The binder covers a surface made mostly of loops, with a few strand residues, on a cyanobacterial RlpA-like protein's double-psi beta-barrel domain. This surface mixes aromatic rings, isoleucines and acidic side chains, and a 66-residue minibinder lays two helices across it. All structures and effects on binding here are computed, not measured.

Target: MRNPSLIFCLLAVSLTSQASIQPEMRNPEEHRLIAPVSQERLQNEQCGLATYYDYGHITANGEDFNPKDLTAAHVSIPFDAWVTVIDQHTGAFVEVRINDRGPWIDEHIIDLTPAGMRAIDPKNVSDIRMVCIYWDEVG

Starting binder: MTKEEEKKRDTKILISNIDFAIDRAKEAKKLYEKLGLSEEEIAEKLLRYINRASKYLIKEAKRIAQ

Backbone model:
């Protein structure tokens, strides 16, 4: 279960890897507007570690945990928001719905179901992946 | 659903979330031990975990009580 390579996966990835911006937003001259890559008031990007859990429990929004659902835990993204999770090493991705809270472990930004983790790590190489996640503000 | 029924349901959810947080802390400890972290670093990381999880759980307990 625990891999020696987990040490390499614990490092945080820069959250500034991509910028998104404004109505006239894709115009090159708006590059200097740091926030310009964001047309809305917010960046909806976070990078860090993803892991998974398979314990039966009641999720924070009141659902019975189902390891086969594409759902996830996040500390603050609104329940029922859909989040795109992209593996930073391979580019593999999955969309998951937030129905739980946490993870509370340092460096971890999202906990997936086994199904969600398998979607970005189909060969089951690691219990922890470096990812970036993206979501729309409206959920 | 009545207000009493919602409070009972939310309390059950809270208890489940507390149990889950305990289990996740134990798994994190095992991971840190396998990674060979010093006891001092393990304690620091587990305390940070407990602090973060407790803040959320206490906030939920207060919401349910209101």
């Amino acid at each position: 279960m625990r891999n020696p390579s987990l040490i390499f996966c614990l490092l945080a990835v820069s959250l500034t890897s991509q910028a998104s911006i404004q109505p006239e937003m894709r115009n090159p001259e708006e590059h200097r507007l740091i926030a310009p890559v964001s047309q809305e008031r917010l960046q909806n990007e976070q990078c860090g570690l993803a892991t998974y859990y398979d314990y039966g429990h009641i999720t924070a929004n009141g659902e019975d945990f189902n390891p086969k659902d594409l759902t996830a835990a996040h500390v603050s993204i609104p329940f029922d928001a859909w989040v795109t999770v992209i593996d930073q090493h391979t580019g593999a991705f999955v969309e998951v719905r937030i129905n739980d809270r946490g993870p509370w472990i340092d460096e971890h930004i999202i906990d997936l179901t086994p199904a969600g983790m398998r979607a970005i790590d189909p060969k089951n190489v690691s219990d922890i992946r470096m990812v970036c996640i993206y979501w729309d503000e409206v959920g | 659903m009545t207000k009493e029924e919602e409070k009972k349901r939310d309390t059950k959810i809270l208890i489940s979330n507390i149990d889950f947080a305990i289990d996740r802390a134990k798994e994190a400890k095992k991971l840190y031990e396998k990674l060979g972290l010093s006891e001092e670093e393990i304690a620091e990381k587990l305390l940070r975990y407990i602090n973060r999880a407790s803040k959320y759980l206490i906030k939920e307990a207060k919401r349910i009580a209101q």

Each variant is built on and compared with the template, the best design so far. Mutated residues are the binder's, and the residues they contact are the target's.

Does glutamate in place of Arg24 reduce the binder's affinity? This first-helix arginine rests against target Tyr53 and Tyr55 and forms a salt bridge with Asp111.

Result: No, predicted affinity seems steady, and the template stays. Glu24 loses those contacts and puts a negative charge near Asp111, while binder Lys12 and Ala28 lose their contacts too. The structure does not explain why this costs so little.

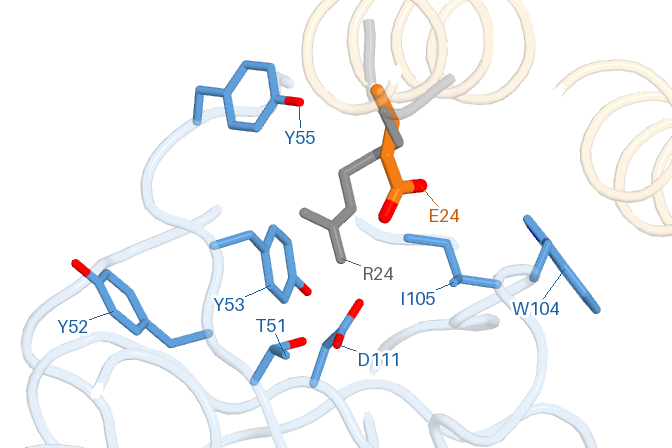
Glutamate in place of Arg24 near target Tyr53, Tyr55 and Asp111, with the old side chain gray, the new orange and target residues blue. Only one of the repeated predictions is pictured each time, with dashes for its possible hydrogen bonds; the text follows the consensus of the predictions, so the two can differ.

Is the variant with serine in place of Arg48 a stronger binder than the template? Arg48, on the second helix, lies against target Asp106 in a salt bridge.

Result: Yes, it is predicted to be much stronger, and it becomes the template. Ser48 hydrogen-bonds to Asp106. A short polar side chain may satisfy this aspartate without crowding its loop.

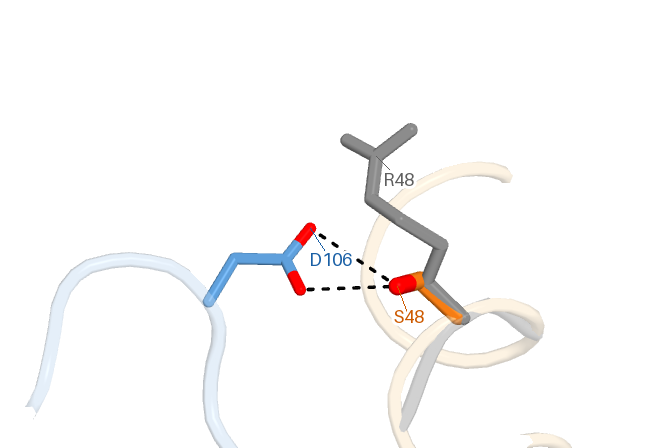
Serine in place of Arg48, beside target Asp106.

Does leucine in place of Tyr56 weaken or strengthen the association? The tyrosine, on the second helix, leans on target Arg101 and Trp104.

Result: It greatly weakens the predicted association, leaving no reliable binding pose. Leucine is hydrophobic, but probably cannot replace the flat face a ring offers to arginine and tryptophan.

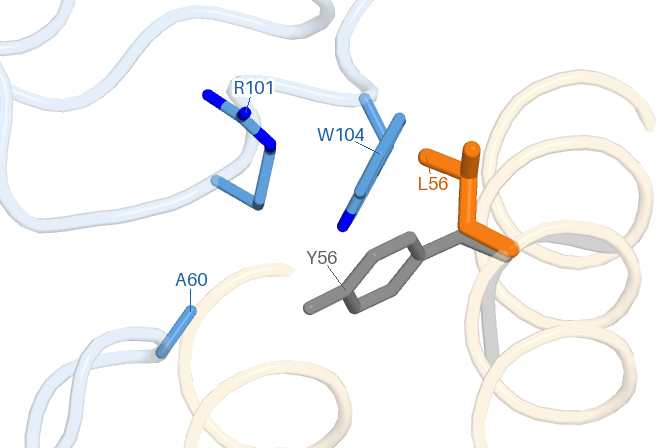
Leucine in place of Tyr56, overlaid on the template's pose near target Arg101 and Trp104.

Suppose leucine replaced Ser16 and valine replaced Ala53. What would happen to binding? Ser16, on the first helix, touches target Ile58 and hydrogen-bonds to its backbone; Ala53, on the second, sits against Trp104.

Result: Binding is predicted to weaken sharply, and the binder's placement becomes uncertain. Both mutations add bulk at close contacts, and leucine cannot make serine's hydrogen bond. Either could be responsible.

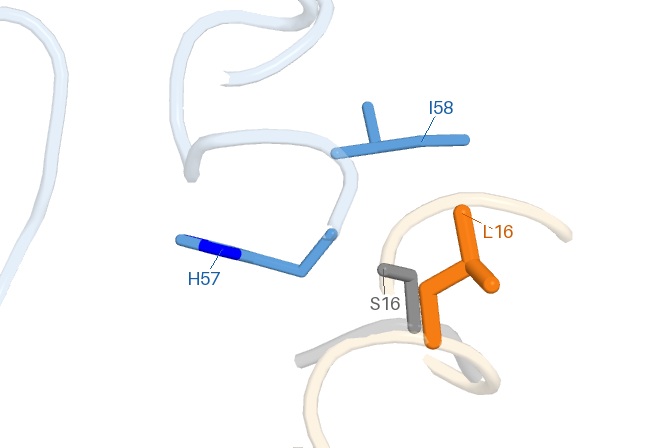
Leucine in place of Ser16, overlaid on the template's pose near target His57 and Ile58.

Tighter or looser binding with lysine in place of Glu6 and arginine in place of Ser48? Glu6, early in the first helix, has no lasting target contact, while Ser48 hydrogen-bonds to Asp106.

Result: Looser, in the prediction. Lys6 also stays clear of the target. Arg48 regains its salt bridge with Asp106, but binder Arg52 loses its own. The arginines may compete for one aspartate, which fits serine's earlier advantage, although Lys6 could contribute.

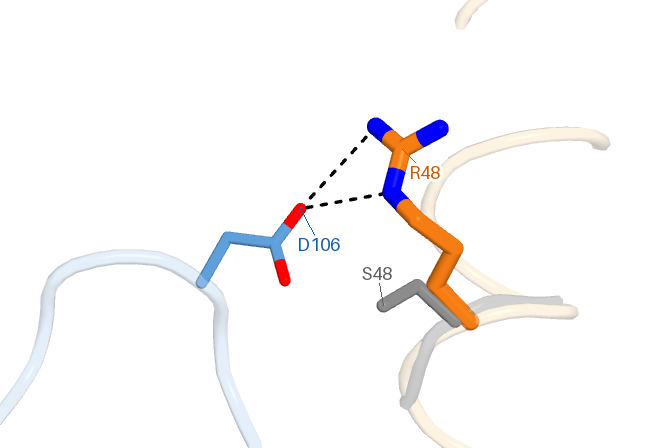
Arginine in place of Ser48, beside target Asp106.

Is the variant with glutamine in place of Asn17 and tyrosine in place of Leu31 a stronger binder? Along the first helix, Asn17 hydrogen-bonds to the backbone of target Ile58, and Leu31 touches Ile128.

Result: Yes, it is predicted to be stronger, and both mutations enter the template. Gln17 keeps the backbone bond, touches Ala60 and hydrogen-bonds to Asp100. Tyr31 keeps Ile128 and adds packing and a hydrogen bond with His108. Greater reach may help at either position.

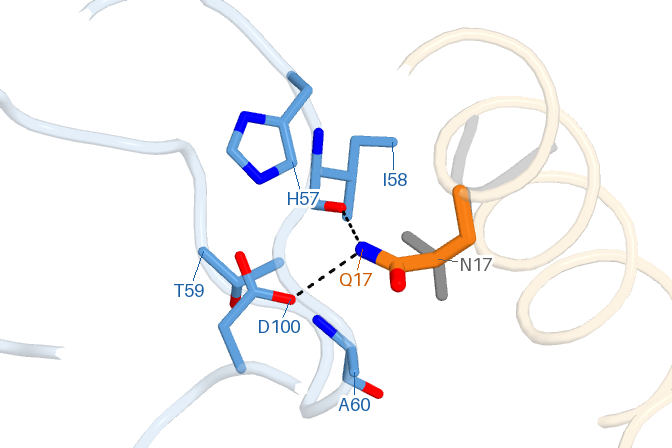
Glutamine in place of Asn17, near target Ile58, Ala60 and Asp100.

Do arginines in place of Lys12 and Lys45 reduce affinity? Lys12, on the first helix, grazes target Ile58; Lys45, on the second, forms a salt bridge with Asp106.

Result: No, computed affinity seems steady, and the template is unchanged. Arg12 lies more fully against Ile58, while Arg45 only brushes Asp106. These shifts may cancel, or keeping the positive charges may be enough.

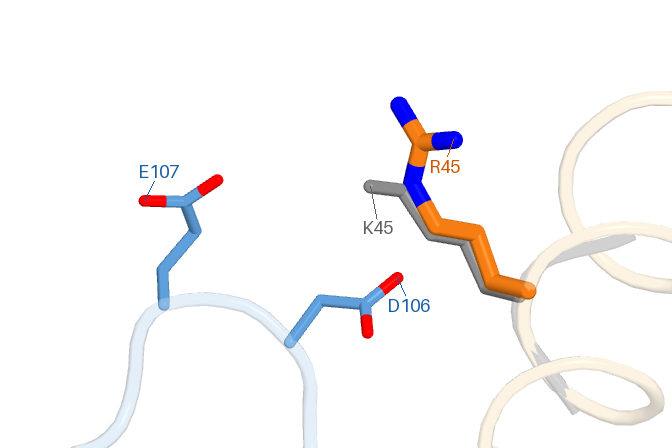
Arginine in place of Lys45, near target Asp106 and Glu107.

Is the variant with phenylalanine in place of Ser16 and tyrosine in place of Gln17 a stronger binder than the template? Both original residues hydrogen-bond to the backbone of target Ile58, and Gln17 also reaches Ala60 and Asp100.

Result: No, it is predicted to be far weaker, with no dependable pose. Two large rings probably cannot fit where the slimmer polar side chains meet the target's backbone.

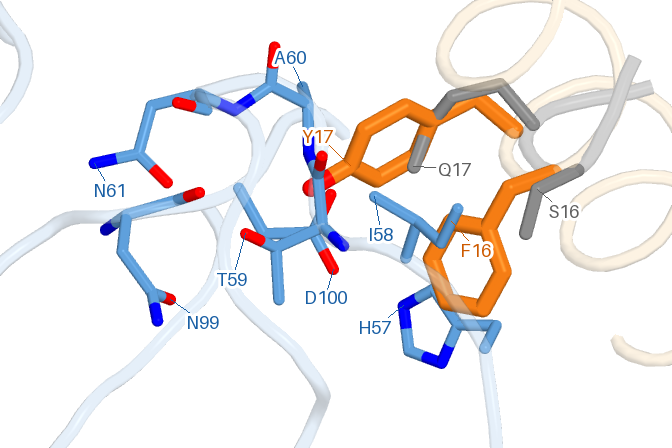
Phenylalanine and tyrosine in place of Ser16 and Gln17, overlaid on the template's pose near target Ile58, Ala60 and Asp100.

Do leucine in place of Arg24 and arginine in place of Tyr56 weaken or strengthen the association? Arg24 now hydrogen-bonds to target Thr51, touches Tyr55 and pairs with Asp111. Tyr56 rests on Arg101 and Trp104.

Result: They severely weaken the modelled association, and no convincing pose emerges. Position 56 is the likelier cause, since position 24 tolerated glutamate, whereas Arg56 removes the ring and brings positive charge toward Arg101. Leu24 may add to the loss.

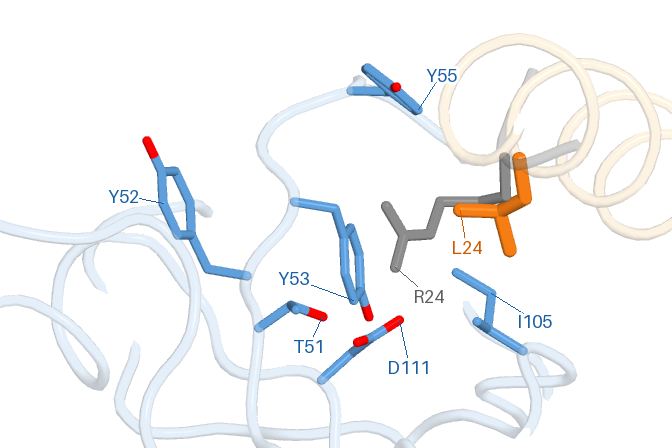
Leucine in place of Arg24, overlaid on the template's pose near target Thr51, Tyr55 and Asp111.

Suppose methionine replaced Ile13 and tyrosine replaced Lys45. What would happen to binding? Ile13, on the first helix, nestles against target Ile58, Ala60 and Gly62, and Lys45 pairs with Asp106.

Result: It would be expected to weaken greatly. Met13 keeps Ile58 and Ala60 but misses Gly62, and Tyr45 finds no stable partner. Poorer packing and the lost charge may both matter.

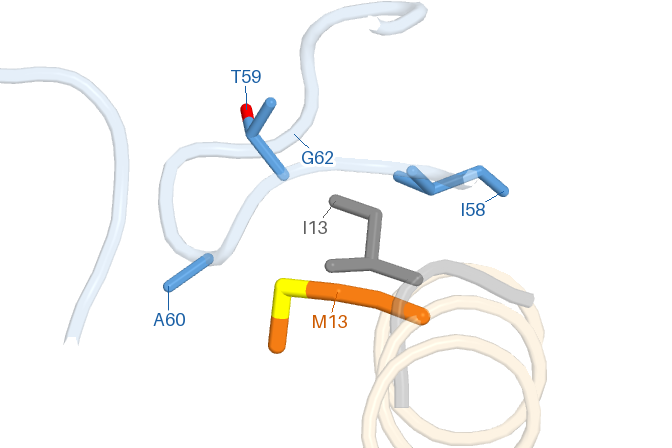
Methionine in place of Ile13, near target Ile58, Ala60 and Gly62.

Tighter or looser binding with asparagine in place of Tyr49 and phenylalanine in place of Tyr56? Tyr49, on the second helix, covers target Trp104 and Ile105, while Tyr56 meets Arg101 and Trp104.

Result: Neither, really, in the prediction, so the template stands. Phe56 keeps both partners, suggesting that the ring matters more than the hydroxyl. Asn49 retains only Trp104, but binder Arg24 gains contact with Tyr53 and Lys45 gains a salt bridge with Glu107, perhaps compensating.

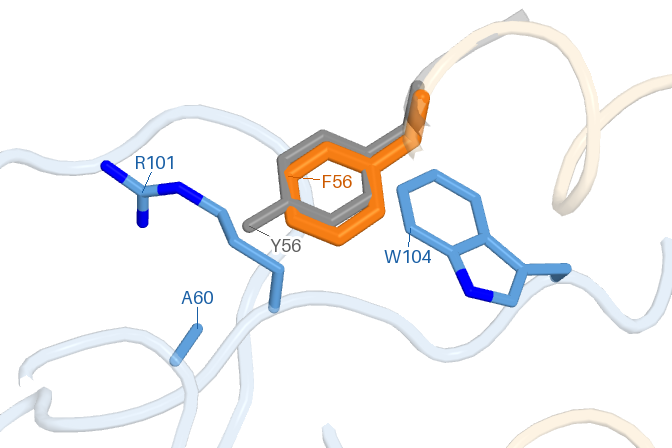
Phenylalanine in place of Tyr56, near target Arg101 and Trp104.

Is the variant with asparagine in place of Lys45 a stronger binder? The lysine forms a salt bridge with target Asp106.

Result: No, it is predicted to be weaker. Asn45 hardly reaches Asp106. Binder Ser48 loses its hydrogen bond to Asp106 and Arg52 its bond to the Ile105 backbone, though Lys12 gains packing with Ile58. Given the arginine and tyrosine variants, positive charge at 45 seems to suit this acidic loop.

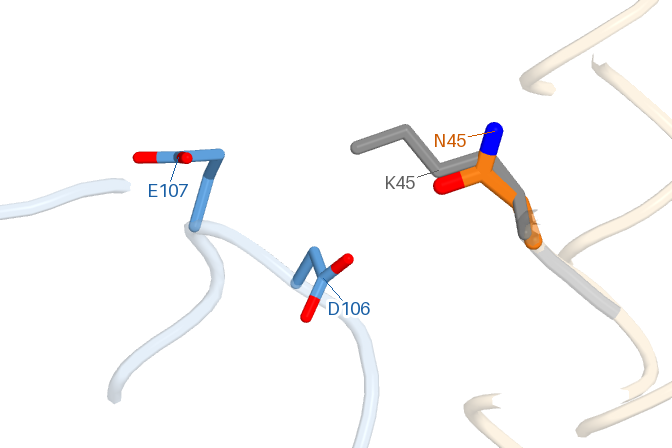
Asparagine in place of Lys45, near target Asp106 and Glu107.

Do methionine in place of Tyr31 and asparagine in place of the binder's own Ile58 reduce affinity? Tyr31 touches target His108 and Ile128 and hydrogen-bonds to the histidine. Binder Ile58, on the second helix, has no consistent target contact.

Result: No, predicted affinity seems steady, and neither mutation is kept. Met31 touches both partners without the hydrogen bond, and Asn58 remains out of contact. Packing probably counts for more than that bond at position 31.

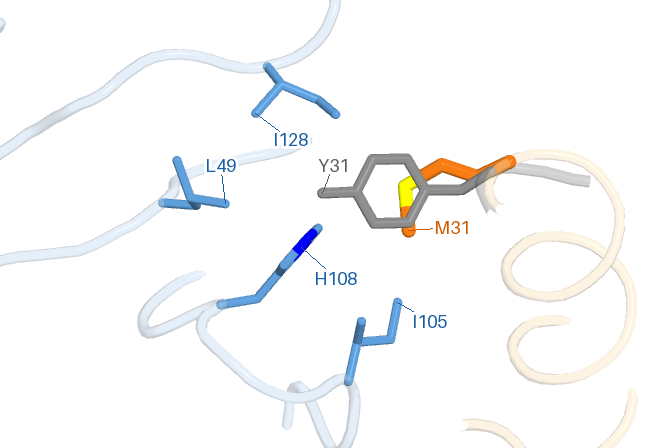
Methionine in place of Tyr31, near target His108 and Ile128.

Is the variant with isoleucine in place of Glu27 and glutamate in place of Tyr56 a stronger binder than the template? Glu27, on the first helix, touches and hydrogen-bonds to target Tyr55; Tyr56 lies against Arg101 and Trp104.

Result: No, it is computed to be much weaker. Ile27 loses Tyr55, and Glu56 keeps only Trp104, despite a charge that could attract Arg101. Binder Ser48 and Arg52 lose their hydrogen bonds to Asp106 and Ile105, respectively. The missing ring is again a suspect, but so is Ile27.

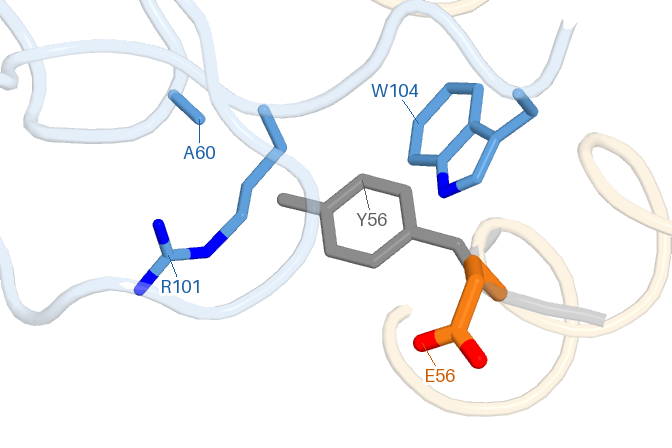
Glutamate in place of Tyr56, near target Arg101 and Trp104.

Do leucine in place of Ser16 and lysine in place of Tyr49 weaken or strengthen the association? Ser16 bonds to the backbone of target Ile58, and Tyr49 covers Trp104 and Ile105.

Result: They markedly weaken the predicted association, leaving the pose unresolved. Every variant with a bulky hydrophobic residue at 16 fares this way, while Asn49 was tolerated. That points toward Leu16, although it is never tested alone.

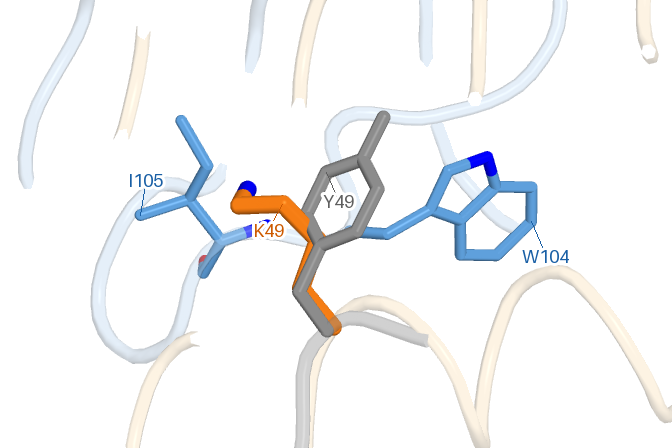
Lysine in place of Tyr49, overlaid on the template's pose near target Trp104 and Ile105.

Suppose aspartate replaced Glu27 and phenylalanine replaced Tyr31. What would happen to binding? Glu27 touches and hydrogen-bonds to target Tyr55, while Tyr31 hydrogen-bonds to His108 and rests against it and Ile128.

Result: It is predicted to improve, and this variant becomes the template. Asp27 keeps the hydrogen bond to Tyr55. Phe31 loses its bond but contacts Leu49, Ile105 and Glu107 as well as His108 and Ile128. Binder Tyr32 gains packing and a hydrogen bond with Glu107, and Lys45 gains a salt bridge to it. A ring without a hydroxyl may settle better into this partly hydrophobic patch, though Asp27 may share the credit.

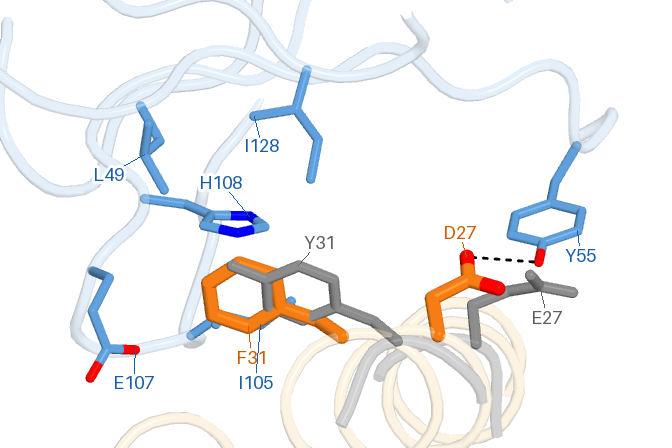
Aspartate and phenylalanine in place of Glu27 and Tyr31, near target Leu49, Tyr55, Ile105, Glu107, His108 and Ile128.

This last variant is the best overall. It carries Gln17, Asp27, Phe31 and Ser48, has a confidently modelled interface, and is predicted to bind far better than the starting design.

Final binder: MTKEEEKKRDTKILISQIDFAIDRAKDAKKFYEKLGLSEEEIAEKLLSYINRASKYLIKEAKRIAQ

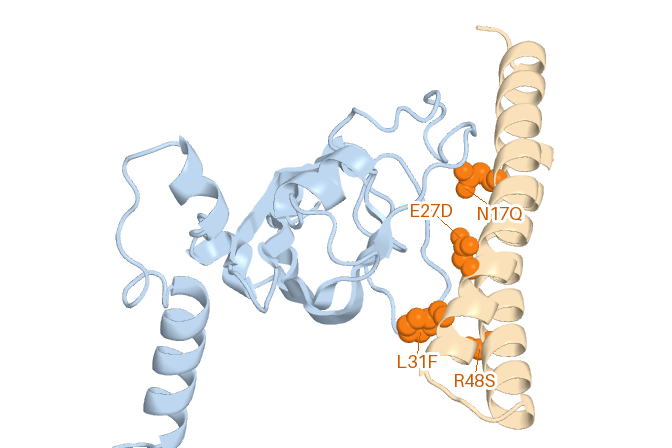
The final complex, with the target pale blue, the binder pale orange and side chains that differ from the start as orange spheres.

On the binder's first helix, the predictions favor isoleucine at 13, a small hydrogen-bonding residue at 16 and glutamine at 17, all against the loop around target Ile58. They also favor an acidic partner at 27 for target Tyr55, and a large hydrophobic side chain at 31, with phenylalanine in the best design, for the patch around Ile105, His108 and Ile128. Most of this evidence comes from paired mutations. Binder Phe20 and Arg52 make contacts at both start and finish but are untested, and the salt bridge from Arg24 appears dispensable.

On the second helix, the predictions favor an aromatic ring at 56 against target Arg101 and Trp104, serine at 48 beside Asp106, and a positive charge at 45 near Asp106 and Glu107. They argue against bulk at 16, arginine at 48, a neutral residue at 45 and loss of the ring at 56.